User: Which surface does this minibinder cover on its target, an L,D-TPase catalytic domain-containing protein from Pseudomonadota?

Target: MRRIILKTLCLMLLCNMAYAMSNDYDIVITKSKQELAVVKGEQTVKQFHIATGKGGNGTKREHGDKKTPLGIYKVIDFKNDSQFYYFIQIDYPNLLDAWYGYKNNVISANEFKKIAVAYKTRQKPPQDTRLGGYIGIHGIGQQDDQQLQIHNGFNWTNGCIALTNEQIMELKQYVTIGTKVIIRE

Starting binder: SYEERLDKLIDRLLDAMDKGKSGSKEERDIKKIIKELRKDEPDYKEILDDFDDDDDRRRRRRRRR

Structure prediction before any mutation:
């Protein structure tokens, strides 16, 4: 009886661990605090220091503005990256990025329609419009002491979100395709 | 469901754009989409309020000389 209860408890613990590794985590990026939080429900389970786009406050409106976008995104791809160690791609531009781009003549109506269809179908949107693309979360890459000092002190990216190489590999454990990524000021 | 309502609203907007409908119809359709997004994602309330305020101020400045 004691052995059966112990085996049942161990099995329940293993099931709980497997369930906890499912895609029930959200990512919350707060630009003003240079923080990325891994969240389960209302509980923060991990927190990292990040660097964001050197273009500063406000949302990304076009390619080359070096701003990290504000909004709600989904993880759509993962890549090993020789420049940035590891890359977790989000679905920028989303529907609202595209709407404001269209209304401000940054993109055409046809480009808006393509982004809207990709948004509906959970597909990667066009990456080559004047809104830009290839926005995501990545490592530092070449991570010497000088680059770590820059990372810890400044926003240095062209619009992406940077963690240390160790931290991007740790973050990878919490995310899957479709993981929600909230980016706020 | 939420996804079905959102998909229907997006399709309505896309159809209005294809038919060359006036900008006021496009604005109404996008506002309905924003309302649905806020219902499902409370965090959009904070983010989208910032966008709505800026866009509204920009439109007022364009109308006024």
């Amino acid at each position: 009886m004691r052995r059966i209860i112990l085996k049942t408890l161990c099995l329940m613990l293993l099931c709980n661990m497997a369930y906890a590794m499912s895609n029930d985590y959200d990512i919350v990026i707060t630009k003003s605090k240079q923080e990325l939080a891994v969240v389960k429900g209302e509980q923060t389970v991990k927190q990292f220091h990040i660097a964001t786009g050197k273009g500063g406050n406000g949302t990304k409106r076009e390619h080359g503005d070096k701003k990290t976008p504000l909004g709600i995104y989904k993880v759509i791809d993962f890549k090993n990256d020789s420049q940035f160690y590891y890359f977790i791609q989000i679905d920028y531009p989303n529907l609202l990025d595209a709407w404001y781009g269209y209304k401000n003549n940054v993109i055409s109506a046809n480009e808006f329609k393509k982004i809207a269809v990709a948004y509906k179908t959970r597909q990667k949107p066009p990456q080559d419009t004047r809104l830009g693309g290839y926005i995501g979360i990545h490592g530092i890459g070449q991570q010497d002491d000088q680059q770590l000092q820059i990372h810890n002190g400044f926003n240095w990216t062209n619009g992406c979100i940077a963690l240390t190489n160790e931290q991007i590999m740790e973050l990878k454990q919490y995310v899957t395709i479709g993981t929600k990524v909230i980016i706020r000021e | 469901s939420y996804e079905e309502r959102l998909d229907k609203l997006i399709d309505r907007l896309l159809d209005a754009m294809d038919k060359g409908k006036s900008g006021s119809k496009e604005e109404r359709d996008i506002k309905k989409i924003i309302k649905e997004l806020r219902k499902d994602e409370p965090d959009y309330k904070e983010i989208l309020d910032d966008f709505d305020d800026d866009d509204d101020r920009r439109r007022r400045r364009r109308r006024r000389r």

Expert: Its first two helices cover a helical target patch around Leu96, Trp99 and Phe112, edged by lysines. Its third reaches toward target Ile72 and Ile182. All structures and binding effects here are computed, not measured.

Each round modifies the template, the best design so far. Replaced residues are the binder's, and the partners they touch are the target's.

User: What about Met17 to Val, Ile30 to Ala and Glu41 to Asp?

Expert: Met17 touches Phe112 and Lys113, Ile30 meets Trp99, and Glu41 pairs with Lys180. Predicted affinity decreases sharply. Val17 loses Lys113, and three shorter side chains probably thin the packing.

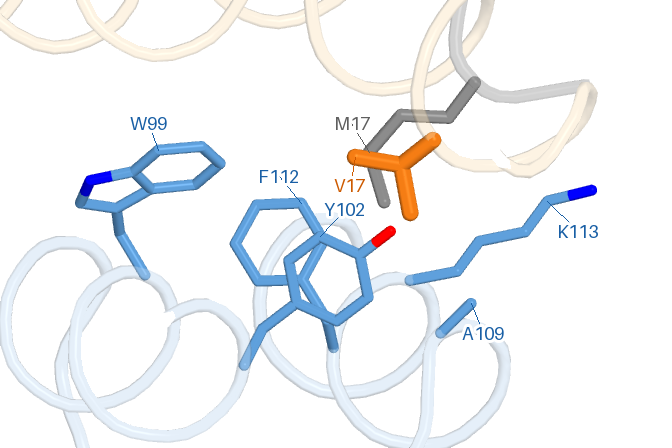
Met17 to Val near Phe112 and Lys113, with the old side chain gray, the new orange and target residues blue. Only one of the repeated predictions is pictured each time, with dashes for its possible hydrogen bonds; the text goes by what most predictions agree on, which may be fewer bonds.

User: Ile10 to Trp, Leu14 to Trp and Glu41 to Met?

Expert: Ile10 rests on Leu95, Leu14 on Ala116, and Glu41 on Lys180. This is a far poorer predicted binder, with no reliable placement. Two indoles may overcrowd the first helix.

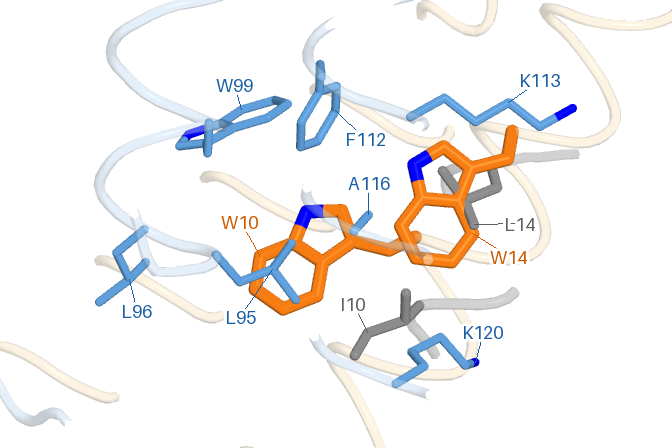
Ile10 and Leu14 to Trp near Leu95 and Ala116.

User: Ile10 to Asp, Leu48 to Tyr and Arg58 to Leu?

Expert: Ile10 meets Leu95, Leu48 meets Leu96, and Arg58 grazes Asn104. The set is computed to be very unfavorable. Its position is uncertain, but burying aspartate could be costly.

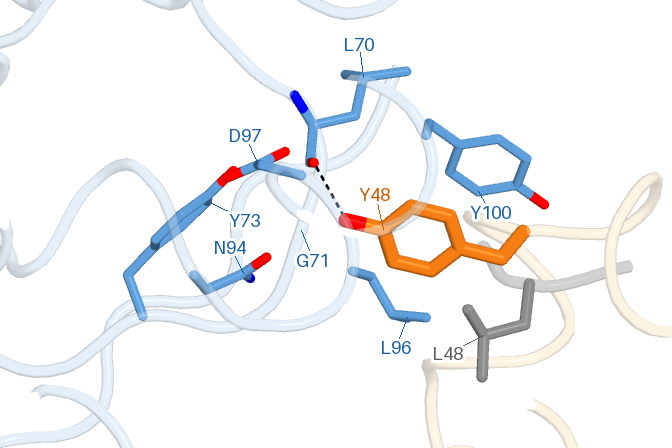
Leu48 to Tyr near Leu96 and Tyr100.

User: Leu13 to Arg, Glu41 to Arg and Phe51 to Ser?

Expert: Leu13 lies against Trp99, Glu41 against Lys180, and Phe51 against Tyr100. These replacements are predicted to be very harmful. No dependable complex emerges, perhaps reflecting lost hydrophobic packing and charge repulsion.

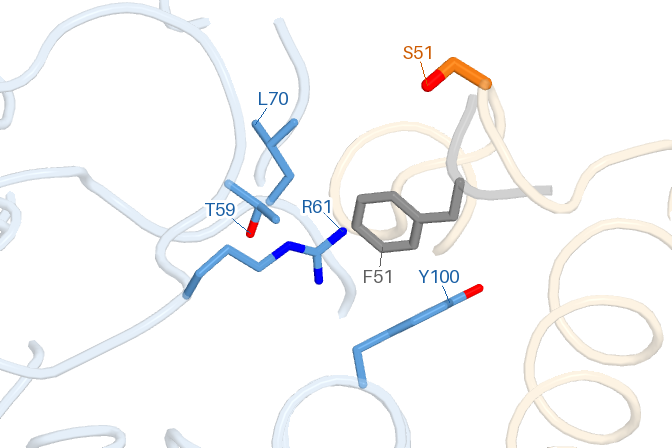
Phe51 to Ser near Thr59 and Tyr100, overlaid on the template's pose.

User: Ile10 to Gln, Glu27 to Arg and Leu37 to Ile?

Expert: Ile10 contacts Leu95, Glu27 pairs with Lys103, and Leu37 covers Leu96. Predicted affinity decreases greatly, and the arrangement is unresolved. Added polarity and a reversed charge are plausible causes.

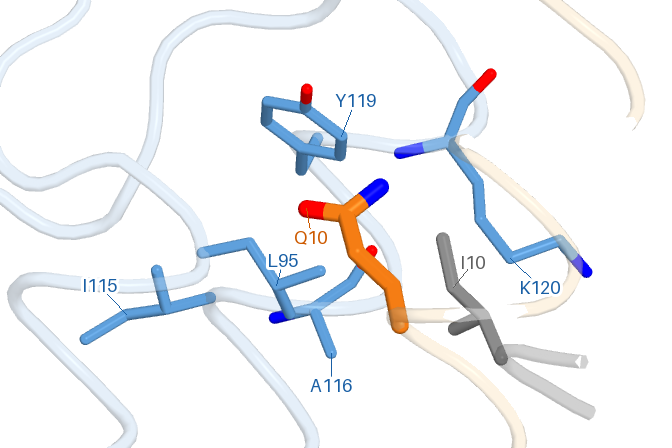
Ile10 to Gln near Leu95 and Tyr119, overlaid on the template's pose.

User: Asp7 to Tyr, Asp11 to Glu and Ile30 to Phe?

Expert: Both aspartates touch Lys120, while Ile30 meets Trp99. The result is a much poorer predicted binder. Tyr7 hydrogen-bonds to Arg122 and Phe30 reaches Leu96, but binder Leu37 and Glu41 lose contacts, suggesting that added bulk displaces them.

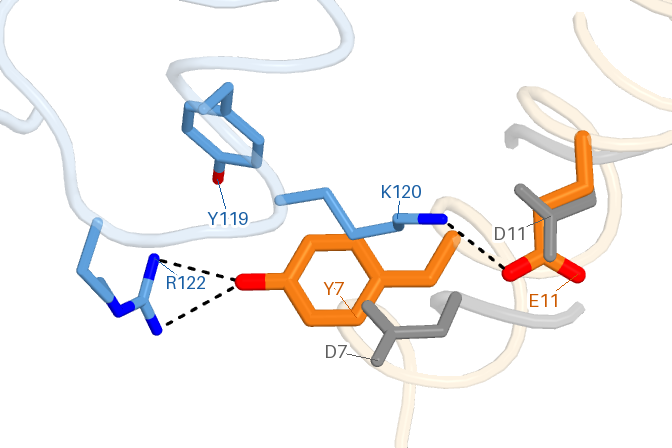
Asp7 to Tyr and Asp11 to Glu near Lys120 and Arg122.

User: Asp11 to Glu, Leu14 to Phe and Glu26 to Leu?

Expert: Asp11 pairs with Lys120, Leu14 touches Ala116, and Glu26 touches Trp99. This is computed to be strongly unfavorable. Phe14 adds Phe112, but Leu26 disengages and binder Tyr44 loses its hydrogen bond, possibly outweighing that gain.

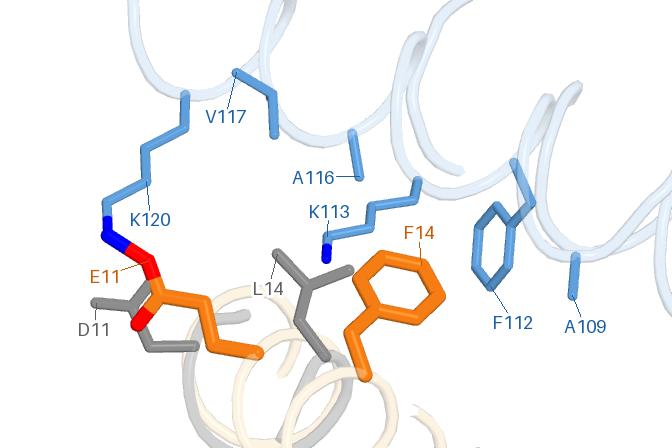
Leu14 to Phe and Asp11 to Glu near Phe112 and Lys120.

User: Leu13 to Tyr, Ile34 to Val and Leu37 to Thr?

Expert: Leu13 sits against Trp99 and Phe112, while Ile34 skims Leu96 and Leu37 covers it. Predicted affinity decreases steeply, without a trustworthy docking position. Tyrosine may crowd the aromatics while the smaller residues uncover Leu96.

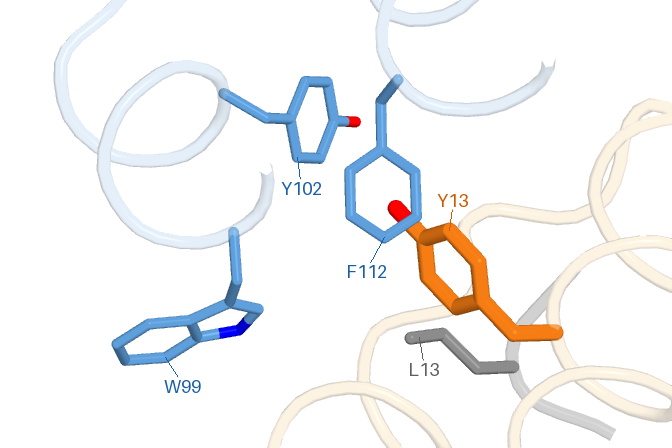
Leu13 to Tyr near Trp99 and Phe112.

User: Asp43 to Arg, Tyr44 to Trp and Asp50 to His?

Expert: Asp43 touches Ile182, Tyr44 covers Gly71, Ile72 and Leu96, and Asp50 lacks a stable partner. This is a far better predicted binder and becomes the template.

Arg43 forms a salt bridge with target Asp26, despite nearby Lys180. Trp44 keeps the packing but loses a hydrogen bond to the Ile72 backbone, and His50 reaches Leu70 and Glu185. Broader coverage by the third helix probably helps, though no single replacement can be credited.

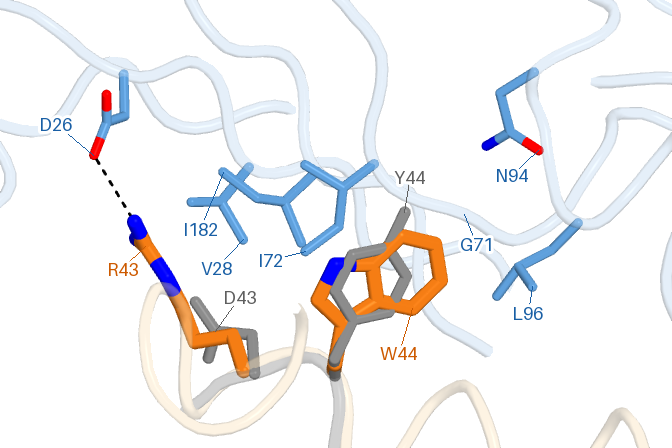
Tyr44 to Trp and Asp43 to Arg near target Ile72 and Asp26.

User: Met17 to Leu, Trp44 to Arg and His50 to Arg?

Expert: Met17 contacts Phe112, Trp44 contacts Ile72, and His50 contacts Leu70. The combination is predicted to be very harmful, leaving placement uncertain. Arginines probably suit these nonpolar partners poorly.

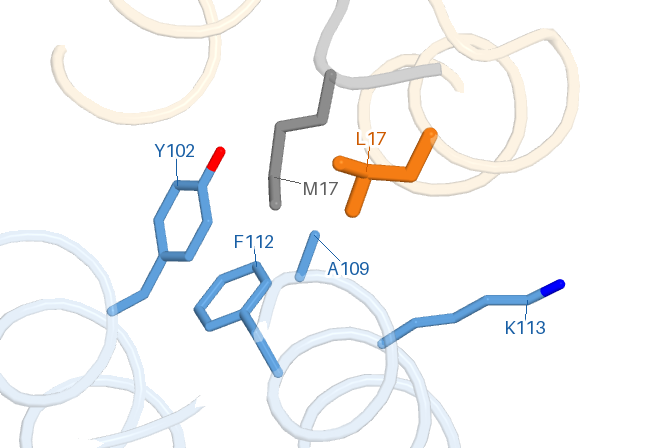
Met17 to Leu near Tyr102 and Phe112.

User: Met17 to Val, Ile34 to Met and Asp54 to Glu?

Expert: Met17 touches Tyr102, Ala109 and Phe112, Ile34 meets Leu96, and Asp54 hardly reaches Arg61. Predicted affinity increases, making this the template.

Val17 and Met34 keep those partners, Glu54 forms a salt bridge with Arg61, and binder Lys21 and Ser22 engage Tyr102. Glutamate's extra reach may help. Val17 also appeared in the unfavorable first round, so its own contribution is unclear.

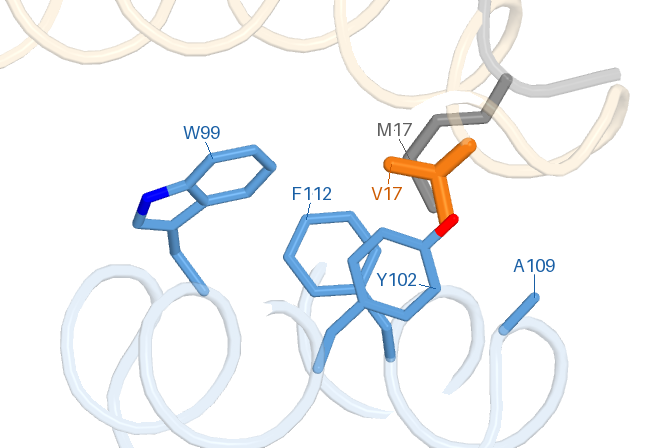
Met17 to Val near Tyr102, Ala109 and Phe112.

User: Leu14 to Trp, Asp18 to Tyr and Leu48 to Tyr?

Expert: Leu14 meets Ala116, Asp18 pairs with Lys113, and Leu48 brushes Leu96. This is computed to be highly unfavorable, with no credible arrangement. Crowding and a lost salt bridge could explain it.

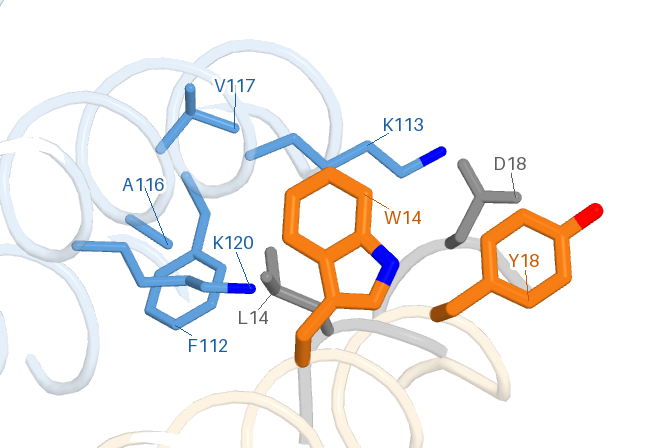
Leu14 to Trp and Asp18 to Tyr near Lys113 and Ala116.

User: Arg43 to Trp, Ile47 to Gln and Glu54 to Asp?

Expert: Arg43 pairs with target Asp26, Ile47 covers Leu70 through Ile72, and Glu54 pairs with Arg61. Predicted affinity decreases markedly. Asp54 retains its bridge, Trp43 trades its bridge for Ile72, and Gln47 hydrogen-bonds to Asn94. These new contacts apparently compensate poorly.

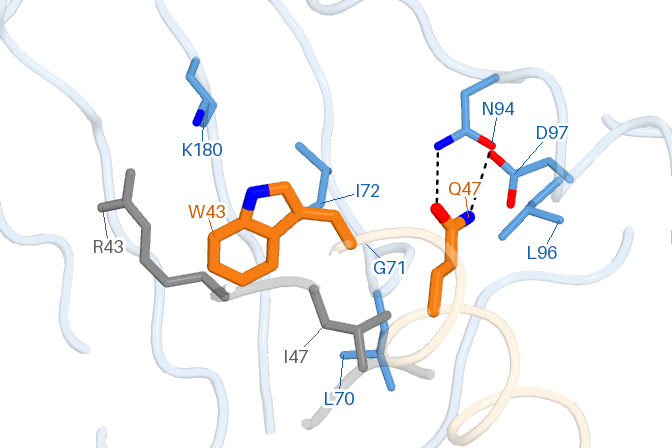
Ile47 to Gln and Arg43 to Trp near Ile72 and Asn94.

User: Ile30 to Met, Glu41 to Asp and Arg43 to Asn?

Expert: Ile30 touches Leu96 and Trp99, while Glu41 and Arg43 pair with target Lys180 and Asp26. This is a poorer predicted binder. Met30 swaps Leu96 for Leu95, Asp41 keeps its bridge, and Asn43 hydrogen-bonds to Arg184. Losing the Asp26 pairing may matter.

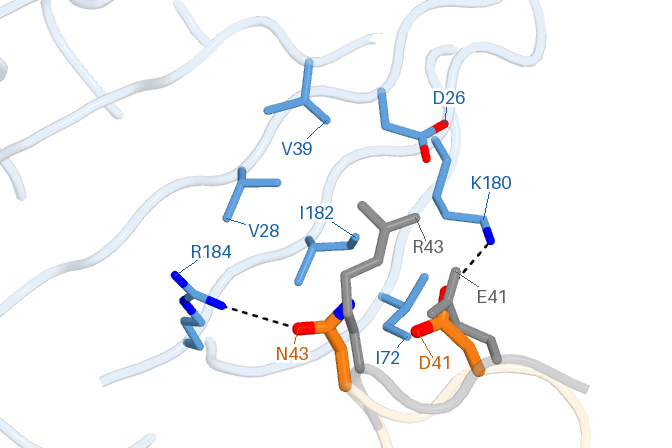
Arg43 to Asn and Glu41 to Asp near target Asp26, Lys180 and Arg184.

User: Ile10 to Val, Val17 to Ser and Glu26 to Phe?

Expert: Ile10 meets Leu95, Tyr119 and Lys120, Val17 meets Phe112, and Glu26 meets Trp99. The changes are predicted to be very harmful. Phe26 gains aromatic neighbors, but Val10 keeps only Lys120 and Ser17 scarcely makes contact, likely loosening the first helix.

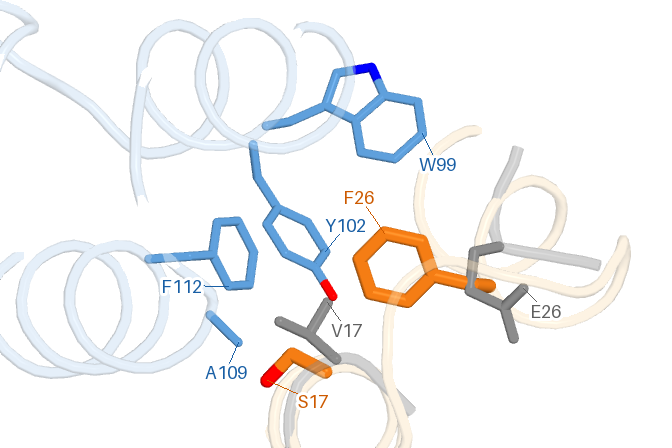
Val17 to Ser and Glu26 to Phe near Trp99 and Phe112.

User: Val17 to Ser, Ile30 to Gln and Glu41 to Gln?

Expert: Val17 rests on Phe112, Ile30 on Trp99, and Glu41 pairs with Lys180. Predicted affinity decreases greatly, and no convincing complex forms. Polar groups probably match the aromatic patch badly.

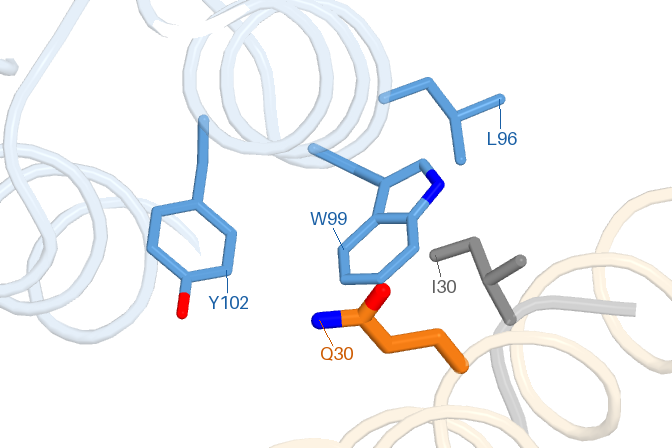
Ile30 to Gln near Leu96 and Trp99, overlaid on the template's pose.

User: Ile30 to Val, Leu37 to Asp and Glu54 to Asp?

Expert: Ile30 and Leu37 share Leu96, and Glu54 pairs with Arg61. This is a far poorer predicted binder. Val30 and Asp54 keep their partners, but Asp37 turns to Tyr119 and Arg122. The first helix loses several hydrophobic contacts, suggesting a shifted fit.

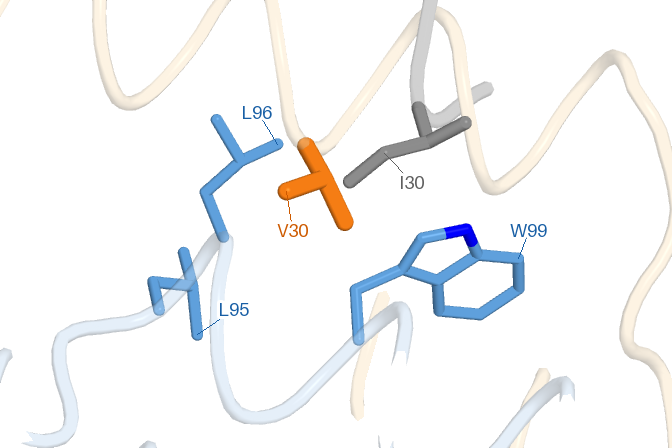
Ile30 to Val near Leu95, Leu96 and Trp99.

User: Ser24 to Asp, Glu41 to Asp and Trp44 to Ser?

Expert: Ser24 has no lasting partner, while Glu41 and Trp44 share Ile72. The set is computed to be very unfavorable. None of the new residues holds a contact, and removing the indole probably leaves a gap.

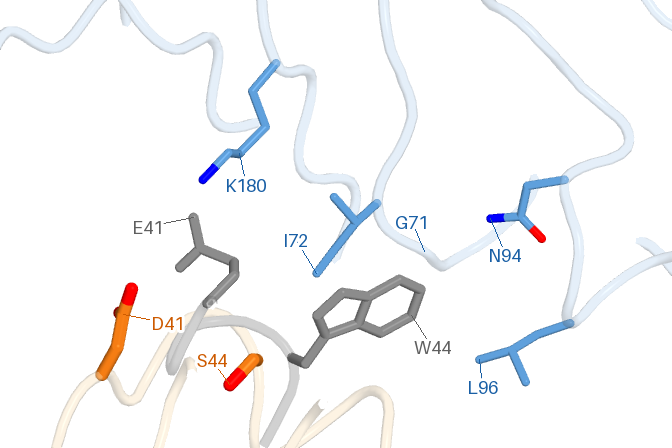
Trp44 to Ser and Glu41 to Asp near Ile72 and Lys180.

User: Which design is best overall?

Expert: The template carrying Met17 to Val, Ile34 to Met, Asp43 to Arg, Tyr44 to Trp, Asp50 to His and Asp54 to Glu, a far better predicted binder than the start.

Final binder: SYEERLDKLIDRLLDAVDKGKSGSKEERDIKKIMKELRKDEPRWKEILDHFDDEDDRRRRRRRRR

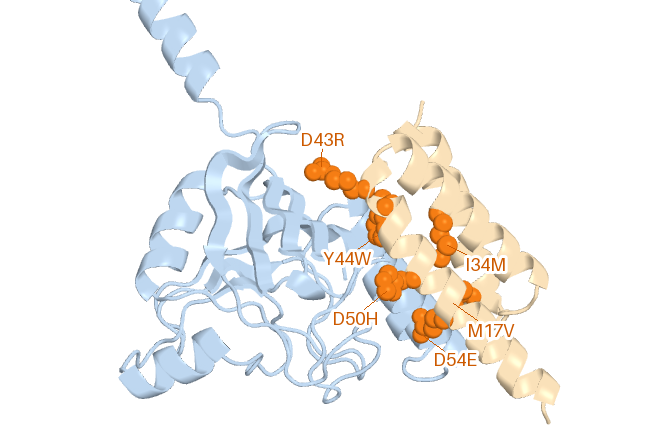
The final complex, with target pale blue, binder pale orange and changed side chains as orange spheres.

User: What does this target want from a binder?

Expert: The predictions favor aliphatic side chains at binder positions 10, 13, 14, 17, 30, 34 and 37 against the helical patch, with Trp44, Ile47, His50 and Phe51 covering the surface around target Leu70 through Ile72. They also favor complementary charges: binder acids at 11, 18, 27, 41 and 54 facing lysines and Arg61, and Arg43 facing target Asp26.

They disfavor combinations that put large aromatics on the first helix, make hydrophobic contacts polar, or remove the ring at position 44. Because replacements come in groups, each positional preference remains an inference.